# Fitting a minibinder to the strands and loops of an LRR protein

The surface this binder covers is a patch of beta strands, rich in hydrophobic side chains and bordered by loops. It belongs to the At1g61320/AtMIF1 LRR domain-containing protein from Triticinae.

Target: MASGKFLHLKFLSILLMSGSNFDKDYDYLSLVPVFQASPSLETFRLFVWEHSMYHWFEGDPASLRRLPQHCHGNLKSVKIIGFFPQKRMIELACHLLENATSLESLTVDASPANYRCSGKGRKCCPLKATAIVKARKSILAVKKYIKGNVPSTVKLNVPKPCQRCHRF

Starting binder, a helical design of 72 residues: GKEEQRQEILKQLRDAVADLKKYKKNGDEYNREFFNLKADKLLSLMKQLGPSEEQLKEAERREKEIKELLAQ

A model of the two together, with the target as the first chain:
């Protein structure tokens, strides 16, 4: 168990690798102790590098775990990049919406973390068909499980794939 | 096994270098923060897996190359 505290940490960006040779069953609520250890944290970015996750959560919202006794009072901006609609990812997003009392923005981005296609350059970077399916499933999961929990003070951003590259 | 993980890490580092070179050549956008984190994470994982001197040397070289490409 880590005994240290990160009392002055204002910005945290982490990469979690998922896949056949890495931790494919990571519990994202295990990040809550990190937030607790970081009381000054204002900005959090989570990158999830990658894999074929074919088990999308479609179950009862009541089965989502909640940790209501935790407060992240200075956390203002969260980005989750490489989002996919697994139960544990949805639980993390909902936890932040419920417990980050100063939250101003939450971005839920299903795009692969290694690509950016703004639609502004000479070339777009087309996504694979599987990434498009994941993005569509993620938007549905946001609508079903996350959007109803978004306080009026929070801007929810759910980026879509580049319109020049894809009929999304 | 551990050797499969070491080889996957080296492949991921090589792929990251190739991707960055391609994106820079083509003028494509890419996430600098992601590549920086990936380079750090992969080298850390390699060190934990008991690599040969040759494997560690390559992992360190590729991590440095990624950082140099990001600094340009």
């Amino acid at each position: 168990m880590a005994s240290g505290k990160f009392l002055h940490l204002k910005f945290l960006s982490i990469l979690l690798m998922s896949g056949s040779n890495f931790d494919k069953d990571y519990d994202y609520l295990s990040l809550v102790p990190v937030f607790q250890a970081s009381p000054s944290l204002e900005t959090f970015r989570l990158f999830v590098w990658e894999h074929s996750m074919y088990h999308w959560f479609e179950g009862d919202p009541a089965s989502l775990r909640r940790l209501p006794q935790h407060c992240h009072g200075n956390l203002k901006s969260v980005k989750i990049i490489g989002f996919f609609p697994q139960k544990r990812m949805i639980e993390l997003a909902c936890h932040l919406l419920e417990n980050a009392t100063s939250l101003e923005s939450l971005t839920v981005d299903a795009s692969p973390a290694n690509y950016r296609c703004s639609g502004k350059g000479r070339k777009c970077c087309p996504l694979k068909a599987t990434a498009i399916v994941k993005a569509r499933k993620s938007i549905l999961a946001v609508k079903k499980y996350i959007k109803g929990n978004v306080p009026s003070t929070v801007k929810l951003n759910v980026p879509k794939p580049c319109q020049r590259c894809h009929r999304f | 096994g551990k050797e499969e993980q070491r080889q996957e890490i080296l492949k991921q580092l090589r792929d990251a270098v190739a991707d960055l070179k391609k994106y820079k050549k083509n003028g494509d956008e890419y996430n600098r923060e992601f590549f920086n984190l990936k380079a750090d994470k992969l080298l850390s994982l390699m060190k934990q897996l008991g690599p040969s001197e040759e494997q560690l040397k390559e992992a360190e070289r590729r991590e440095k190359e990624i950082k140099e490409l990001l600094a340009q």

All structures here are modeled, so every effect on binding is a prediction rather than a measurement. Each trial mutates the best binder so far, called the template, and is compared with it.

## The binder's loop and second helix

Trial 1 makes E29Y and L37N. In the binder's loop, Glu29 touches target Arg116 and hydrogen-bonds to Ser118; on helix 2, Leu37 covers target Ser13, Ile14, Leu15 and Phe47. Does binding improve?

Prediction: No, a large regression. The variant finds no reliable placement, perhaps because polar asparagine suits the greasy strands poorly.

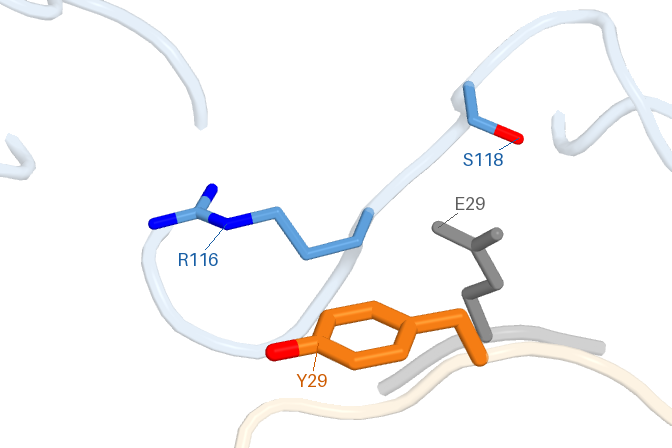
E29Y near target Arg116 and Ser118, with the old side chain gray, the new one orange and target residues blue. These views use one predicted model apiece and draw its polar contacts as dashes; the text follows the consensus of the predictions, so the two can differ.

Trial 2 pairs D28W with E29M. Binder Asp28 rests on target Cys125, and Glu29 meets target Arg116 and Ser118. Would this make the binder better?

Prediction: Probably, yes, and both mutations enter the template. Trp28 spreads across target Cys124, Cys125 and Pro126, while Met29 lies against target Arg116 and Ser118. Broader nonpolar contact with this loop plausibly helps, though neither mutation is tested alone.

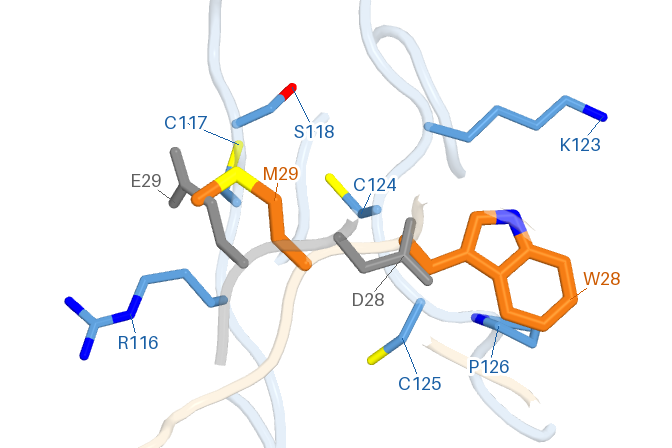
D28W and E29M beside target Arg116, Ser118, Cys124, Cys125 and Pro126.

Trial 3 makes M29R and F34W. Binder Met29 touches target Arg116 and Ser118, and Phe34 nestles among target Leu15, Phe47, Trp49, Ala113 and Asn114. Is affinity gained or lost?

Prediction: Much is lost. Arg29 keeps the same neighbors, but Trp34 loses target Trp49. Helices 1 and 2 gain contacts elsewhere, yet binder Asn31 and Tyr23 let go of target Asn114 and Cys125, respectively. The larger ring may shift the binder's seating.

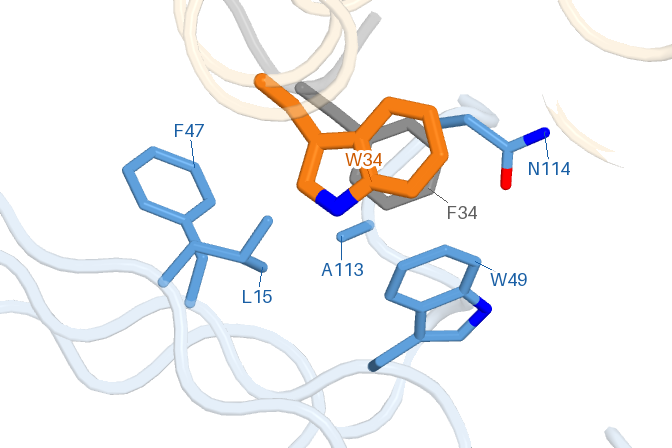
F34W among target Leu15, Phe47, Trp49, Ala113 and Asn114.

Trial 4 combines E33W and L42A. Binder Glu33 forms a salt bridge with target Arg45, hydrogen-bonds to Ser13 and touches Phe47; binder Leu42 leans on target Met17. Is this an improvement?

Prediction: No, a severe regression, with no dependable complex. Tryptophan cannot form that salt bridge and alanine offers less hydrophobic surface, so either could contribute.

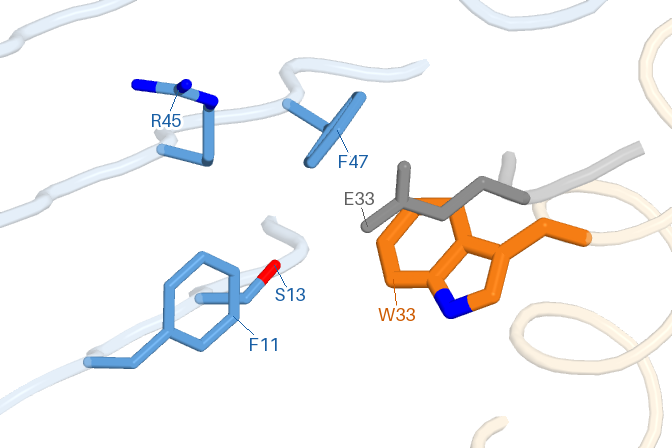
E33W near target Ser13, Arg45 and Phe47.

Trial 5 makes F34R and F35I. Binder Phe34 occupies the pocket by target Phe47, and Phe35 touches target Asn114. Would the binder benefit?

Prediction: Probably not; it looks far worse. No convincing pose emerges, and burying a charge in a largely nonpolar pocket is a likely cost.

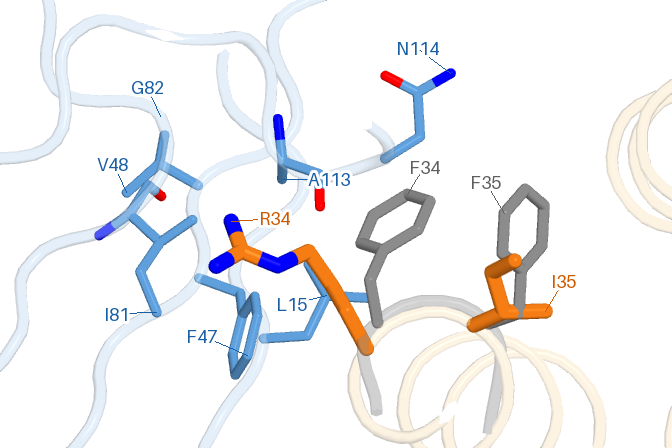
F34R and F35I near target Leu15, Phe47 and Asn114.

Trial 6 introduces G27S and K38Q. Binder Gly27 has no stable contact, while Lys38 lies across target Leu15. Does affinity rise or fall?

Prediction: It falls sharply, and the binding mode becomes uncertain. The contacts do not readily explain this, although glycine may permit a loop shape that serine resists.

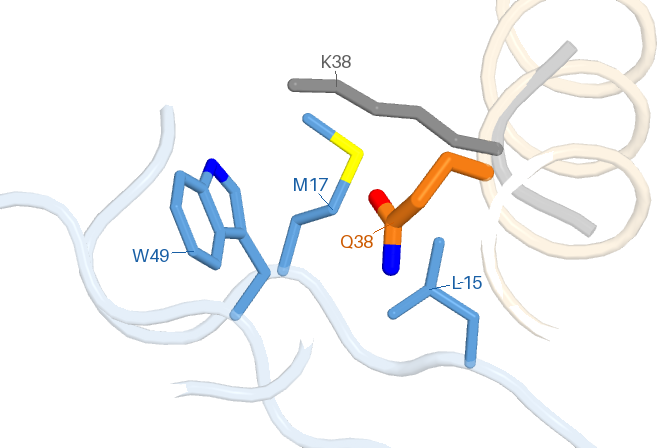
K38Q near target Leu15, Met17 and Trp49.

Trial 7 makes F34M and L37M, replacing two binder residues that both press on target Leu15 and Phe47. Does binding improve?

Prediction: No, a large regression without a trustworthy pose. Methionine is hydrophobic but flexible, so these strands may need particular shapes as well as greasiness.

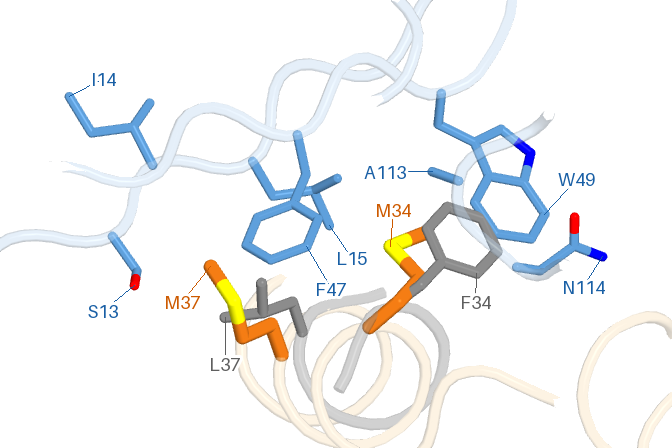
F34M and L37M near target Leu15, Phe47 and Trp49.

## The first helix and its neighbors

Trial 8 pairs Q12W with N31L. Binder Gln12 grazes target Met17, Trp49 and His51. In the binder's loop, Asn31 touches target Phe47 and shares a backbone hydrogen bond with Asn114. Would the pair help?

Prediction: Probably not; it looks much worse, and placement is unreliable. Tryptophan might crowd the interface, or leucine might alter the loop's backbone geometry.

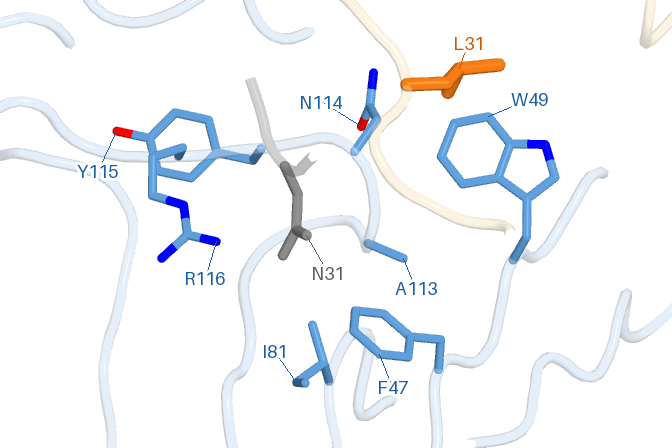
N31L near target Phe47, Ala113 and Asn114.

Trial 9 makes E8W and L42K. Binder Glu8 rests against target Phe22, and Leu42 against target Met17. Does the variant gain or lose affinity?

Prediction: It loses heavily, with no clear bound arrangement. Possible causes are extra bulk on helix 1 and a new charge beside the target's methionine.

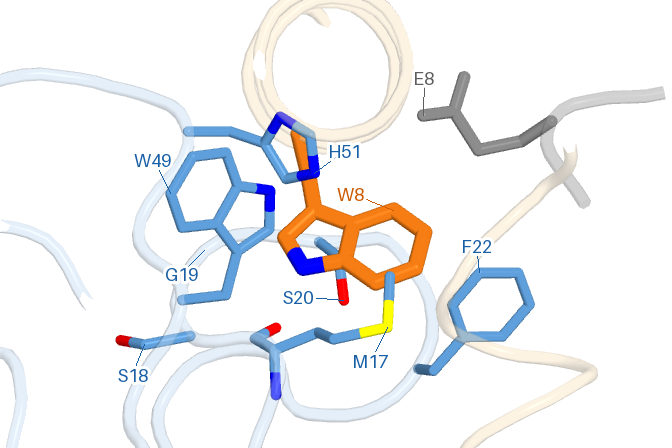
E8W near target Met17, Phe22 and His51.

Trial 10 combines E4D and E8R. Binder Glu4 just brushes target Asn21, and Glu8 touches target Phe22. Is binding improved?

Prediction: No; it is about the same, and the template stays. Neither new residue holds a steady contact, suggesting that these glutamates contribute little.

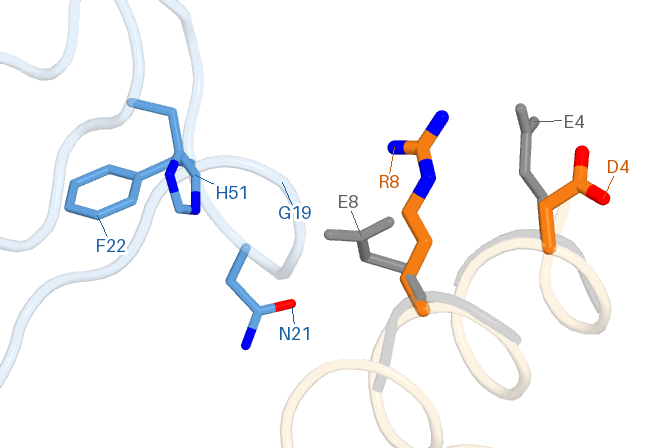
E4D and E8R near target Asn21 and Phe22.

Trial 11 makes I9Y and F34T. Binder Ile9 meets target Phe22, while Phe34 sits among target Leu15, Phe47 and Trp49. Would this make a better binder?

Prediction: Probably not; it looks far worse and lacks a credible pose. Small, polar threonine likely underfills the pocket, though Tyr9 may also interfere.

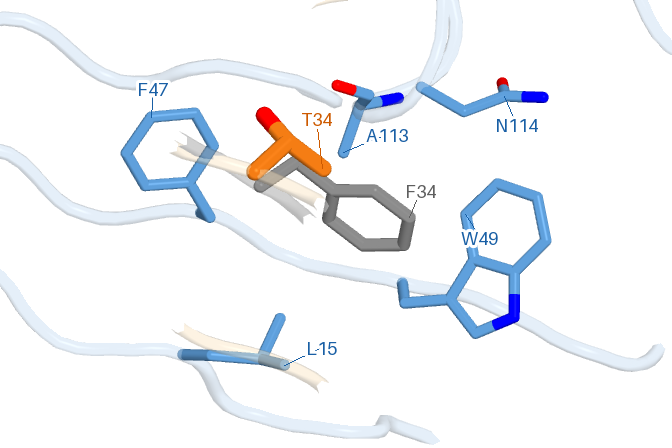
F34T among target Leu15, Phe47 and Trp49.

## The polar spot on the strands

Trial 12 introduces E33L and F35N. Binder Glu33 bonds with target Arg45 and Ser13, and Phe35 leans on target Asn114. Is affinity gained or lost?

Prediction: A great deal is lost, and the complex is poorly defined. Leucine can replace neither polar interaction, which may explain part of the drop.

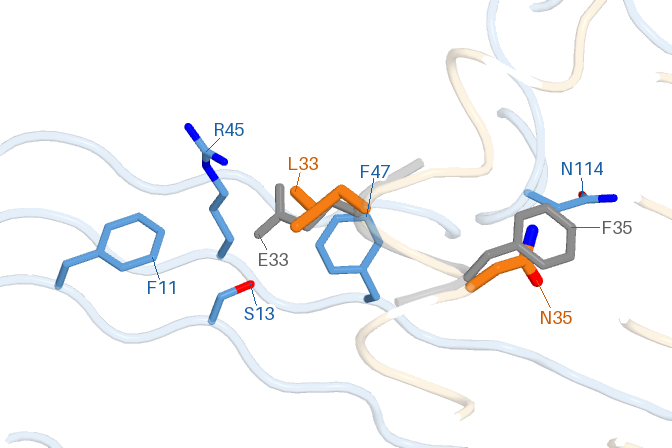
E33L and F35N near target Ser13, Arg45 and Asn114.

Trial 13 makes E33P and L42Y, changing the binder's partners for target Arg45 and Met17, respectively. Does this improve binding?

Prediction: No, a major regression with no reliable pose. Proline removes the charge and may distort helix 2, while tyrosine's effect cannot be separated out.

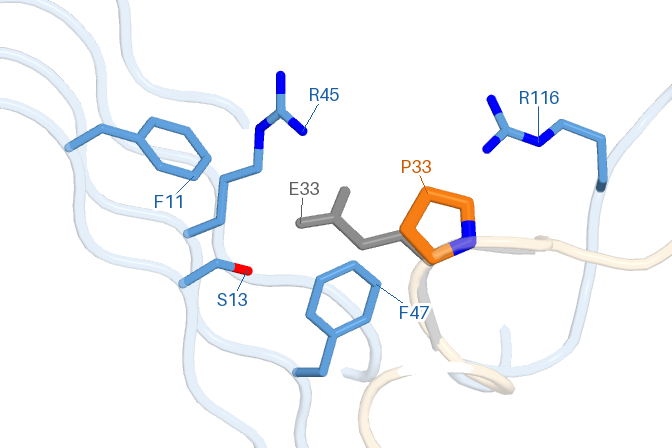
E33P near target Ser13, Arg45 and Phe47.

Trial 14 combines E33M and K38N. Binder Glu33 pairs with target Arg45, and Lys38 covers target Leu15. Would the binder do better?

Prediction: Probably not; it looks much worse, and its position is uncertain. Methionine has roughly glutamate's reach without its charge, and asparagine lacks lysine's long hydrocarbon stem. Both losses could matter.

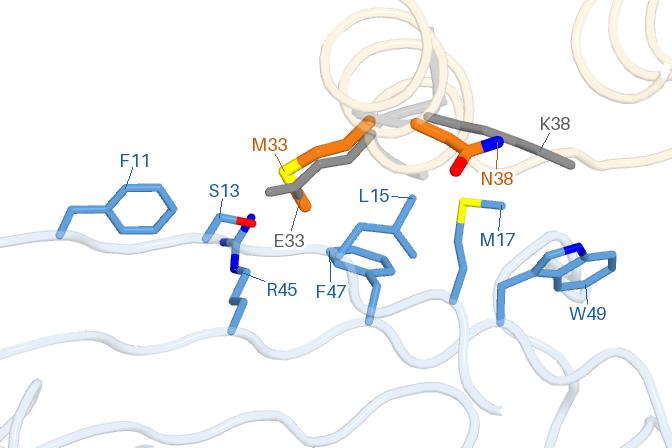
E33M and K38N near target Ser13, Leu15 and Arg45.

## The target's loops and the adjoining pocket

Trial 15 makes E4Y and M29R. Binder Glu4 skims target Asn21, and Met29 lies along target Arg116 and Ser118. Does affinity rise or fall?

Prediction: Neither; it is roughly conserved, and the template stands. Tyr4 settles against target Asn21. Arg29 keeps its neighbors but brings positive charge near target Arg116 and Arg122, and binder Tyr23 loses target Cys125. This tolerance points toward F34W as the problem in trial 3, unless Tyr4 is masking a cost.

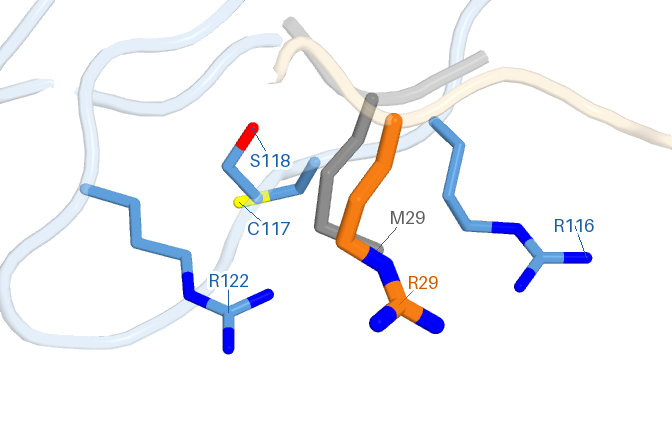
M29R near target Arg116, Ser118 and Arg122.

Trial 16 pairs F34Y with K41P. Binder Phe34 fills the pocket beside target Trp49, and Lys41 hydrogen-bonds to the backbone of target Leu15. Is this an improvement?

Prediction: No, a large regression. Tyr34 stays in the pocket but loses target Trp49, and Pro41 makes no lasting contact, though binder Gln12 now rests on that tryptophan. The added hydroxyl, a proline within the helix, or both may be responsible.

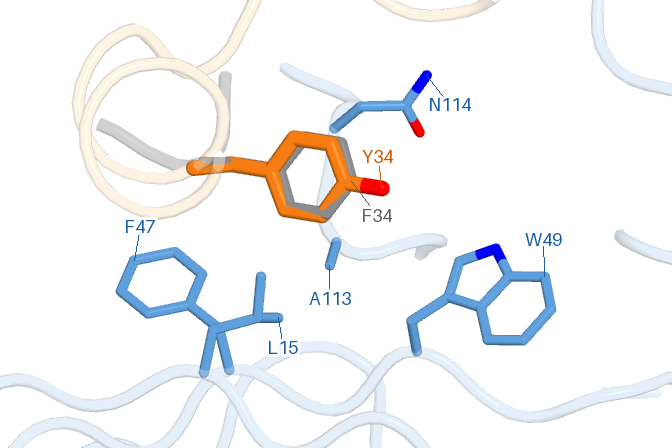
F34Y among target Leu15, Phe47 and Trp49.

Trial 17 makes Y23T and Y30D. Binder Tyr23 hydrogen-bonds to target Asn114 and touches Cys125; binder Tyr30 grazes target Asn114 and Arg116. Would these mutations help?

Prediction: Probably not; the variant looks worse. Both new residues only brush the target. Binder Asp19 gains a hydrogen bond to target Asn114, but Asn31 loses its packing there and Trp28 slips off target Pro126. The tyrosines may help brace the binder's loop.

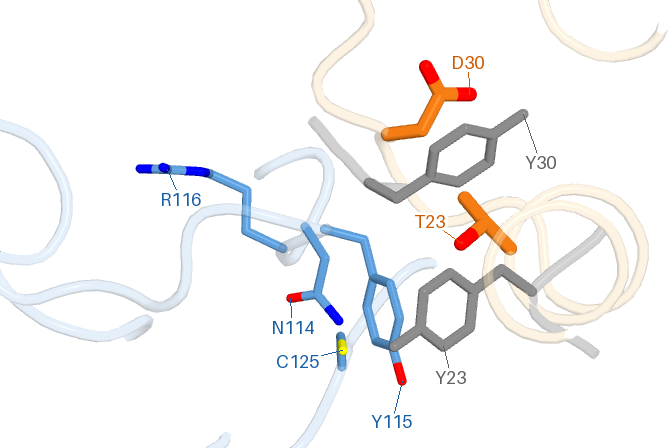
Y23T and Y30D near target Asn114, Tyr115, Arg116 and Cys125.

Trial 18 combines N31Q and E54K. Binder Asn31 touches target Phe47 and Asn114, while Glu54, on helix 3, has no steady contact. Is affinity gained or lost?

Prediction: It is gained, and both mutations enter the template. Gln31 keeps the old contacts, including the backbone bond, reaches target Ala113 and Arg116, and hydrogen-bonds to the backbone of target Tyr115. Lys54 makes no steady contact. The longer amide is a plausible explanation, but the two effects are not separated.

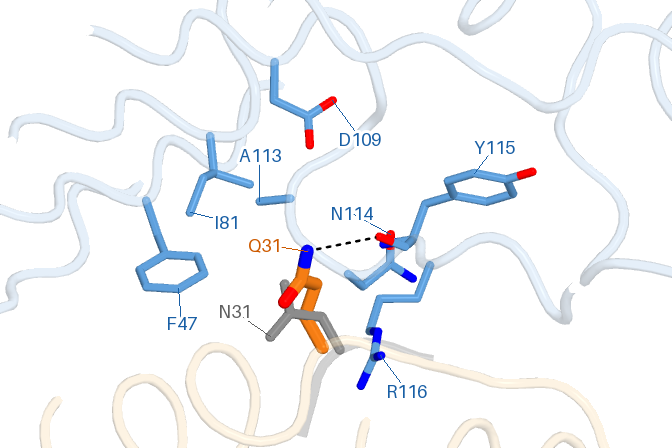
N31Q near target Phe47, Ala113, Asn114, Tyr115 and Arg116.

## What this target wants from a binder

The best design carries D28W, E29M, N31Q and E54K. It is predicted to bind far better than the start, with a confidently modeled interface.

Final binder: GKEEQRQEILKQLRDAVADLKKYKKNGWMYQREFFNLKADKLLSLMKQLGPSEKQLKEAERREKEIKELLAQ

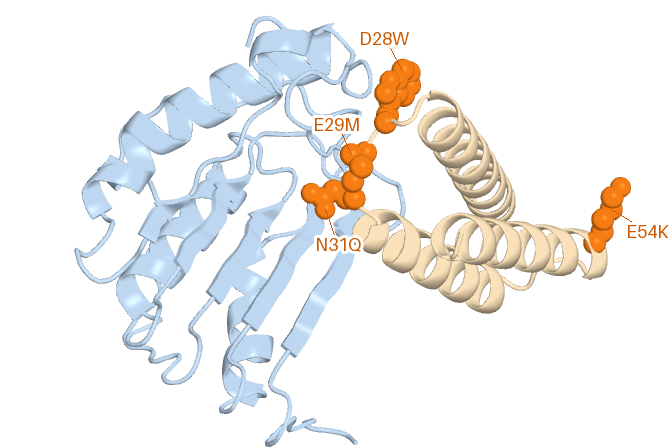
The final complex, with the target pale blue, the binder pale orange and the mutated side chains as orange spheres.

On helix 2, the predictions favor phenylalanine at binder position 34 for the pocket, leucine at 37 over the hydrophobic strands, and glutamate at 33 facing target Arg45 and Ser13. They also favor keeping Phe35 and the long side chains of Lys38, Lys41 and Leu42. Every variant touching these positions fares far worse, though mutations always come in pairs.

The predicted gains accompany changes in the binder's loop: a broad aromatic at 28, methionine at 29 and a longer amide at 31, with Tyr23 and Tyr30 retained nearby. Binder Ile9 and Leu45 supply nonpolar cover for target Phe22, while position 4 appears permissive.

The predictions argue against removing the charge at 33, replacing the ring at 34 even with another aromatic, or putting proline or short polar residues on the binding face of helix 2.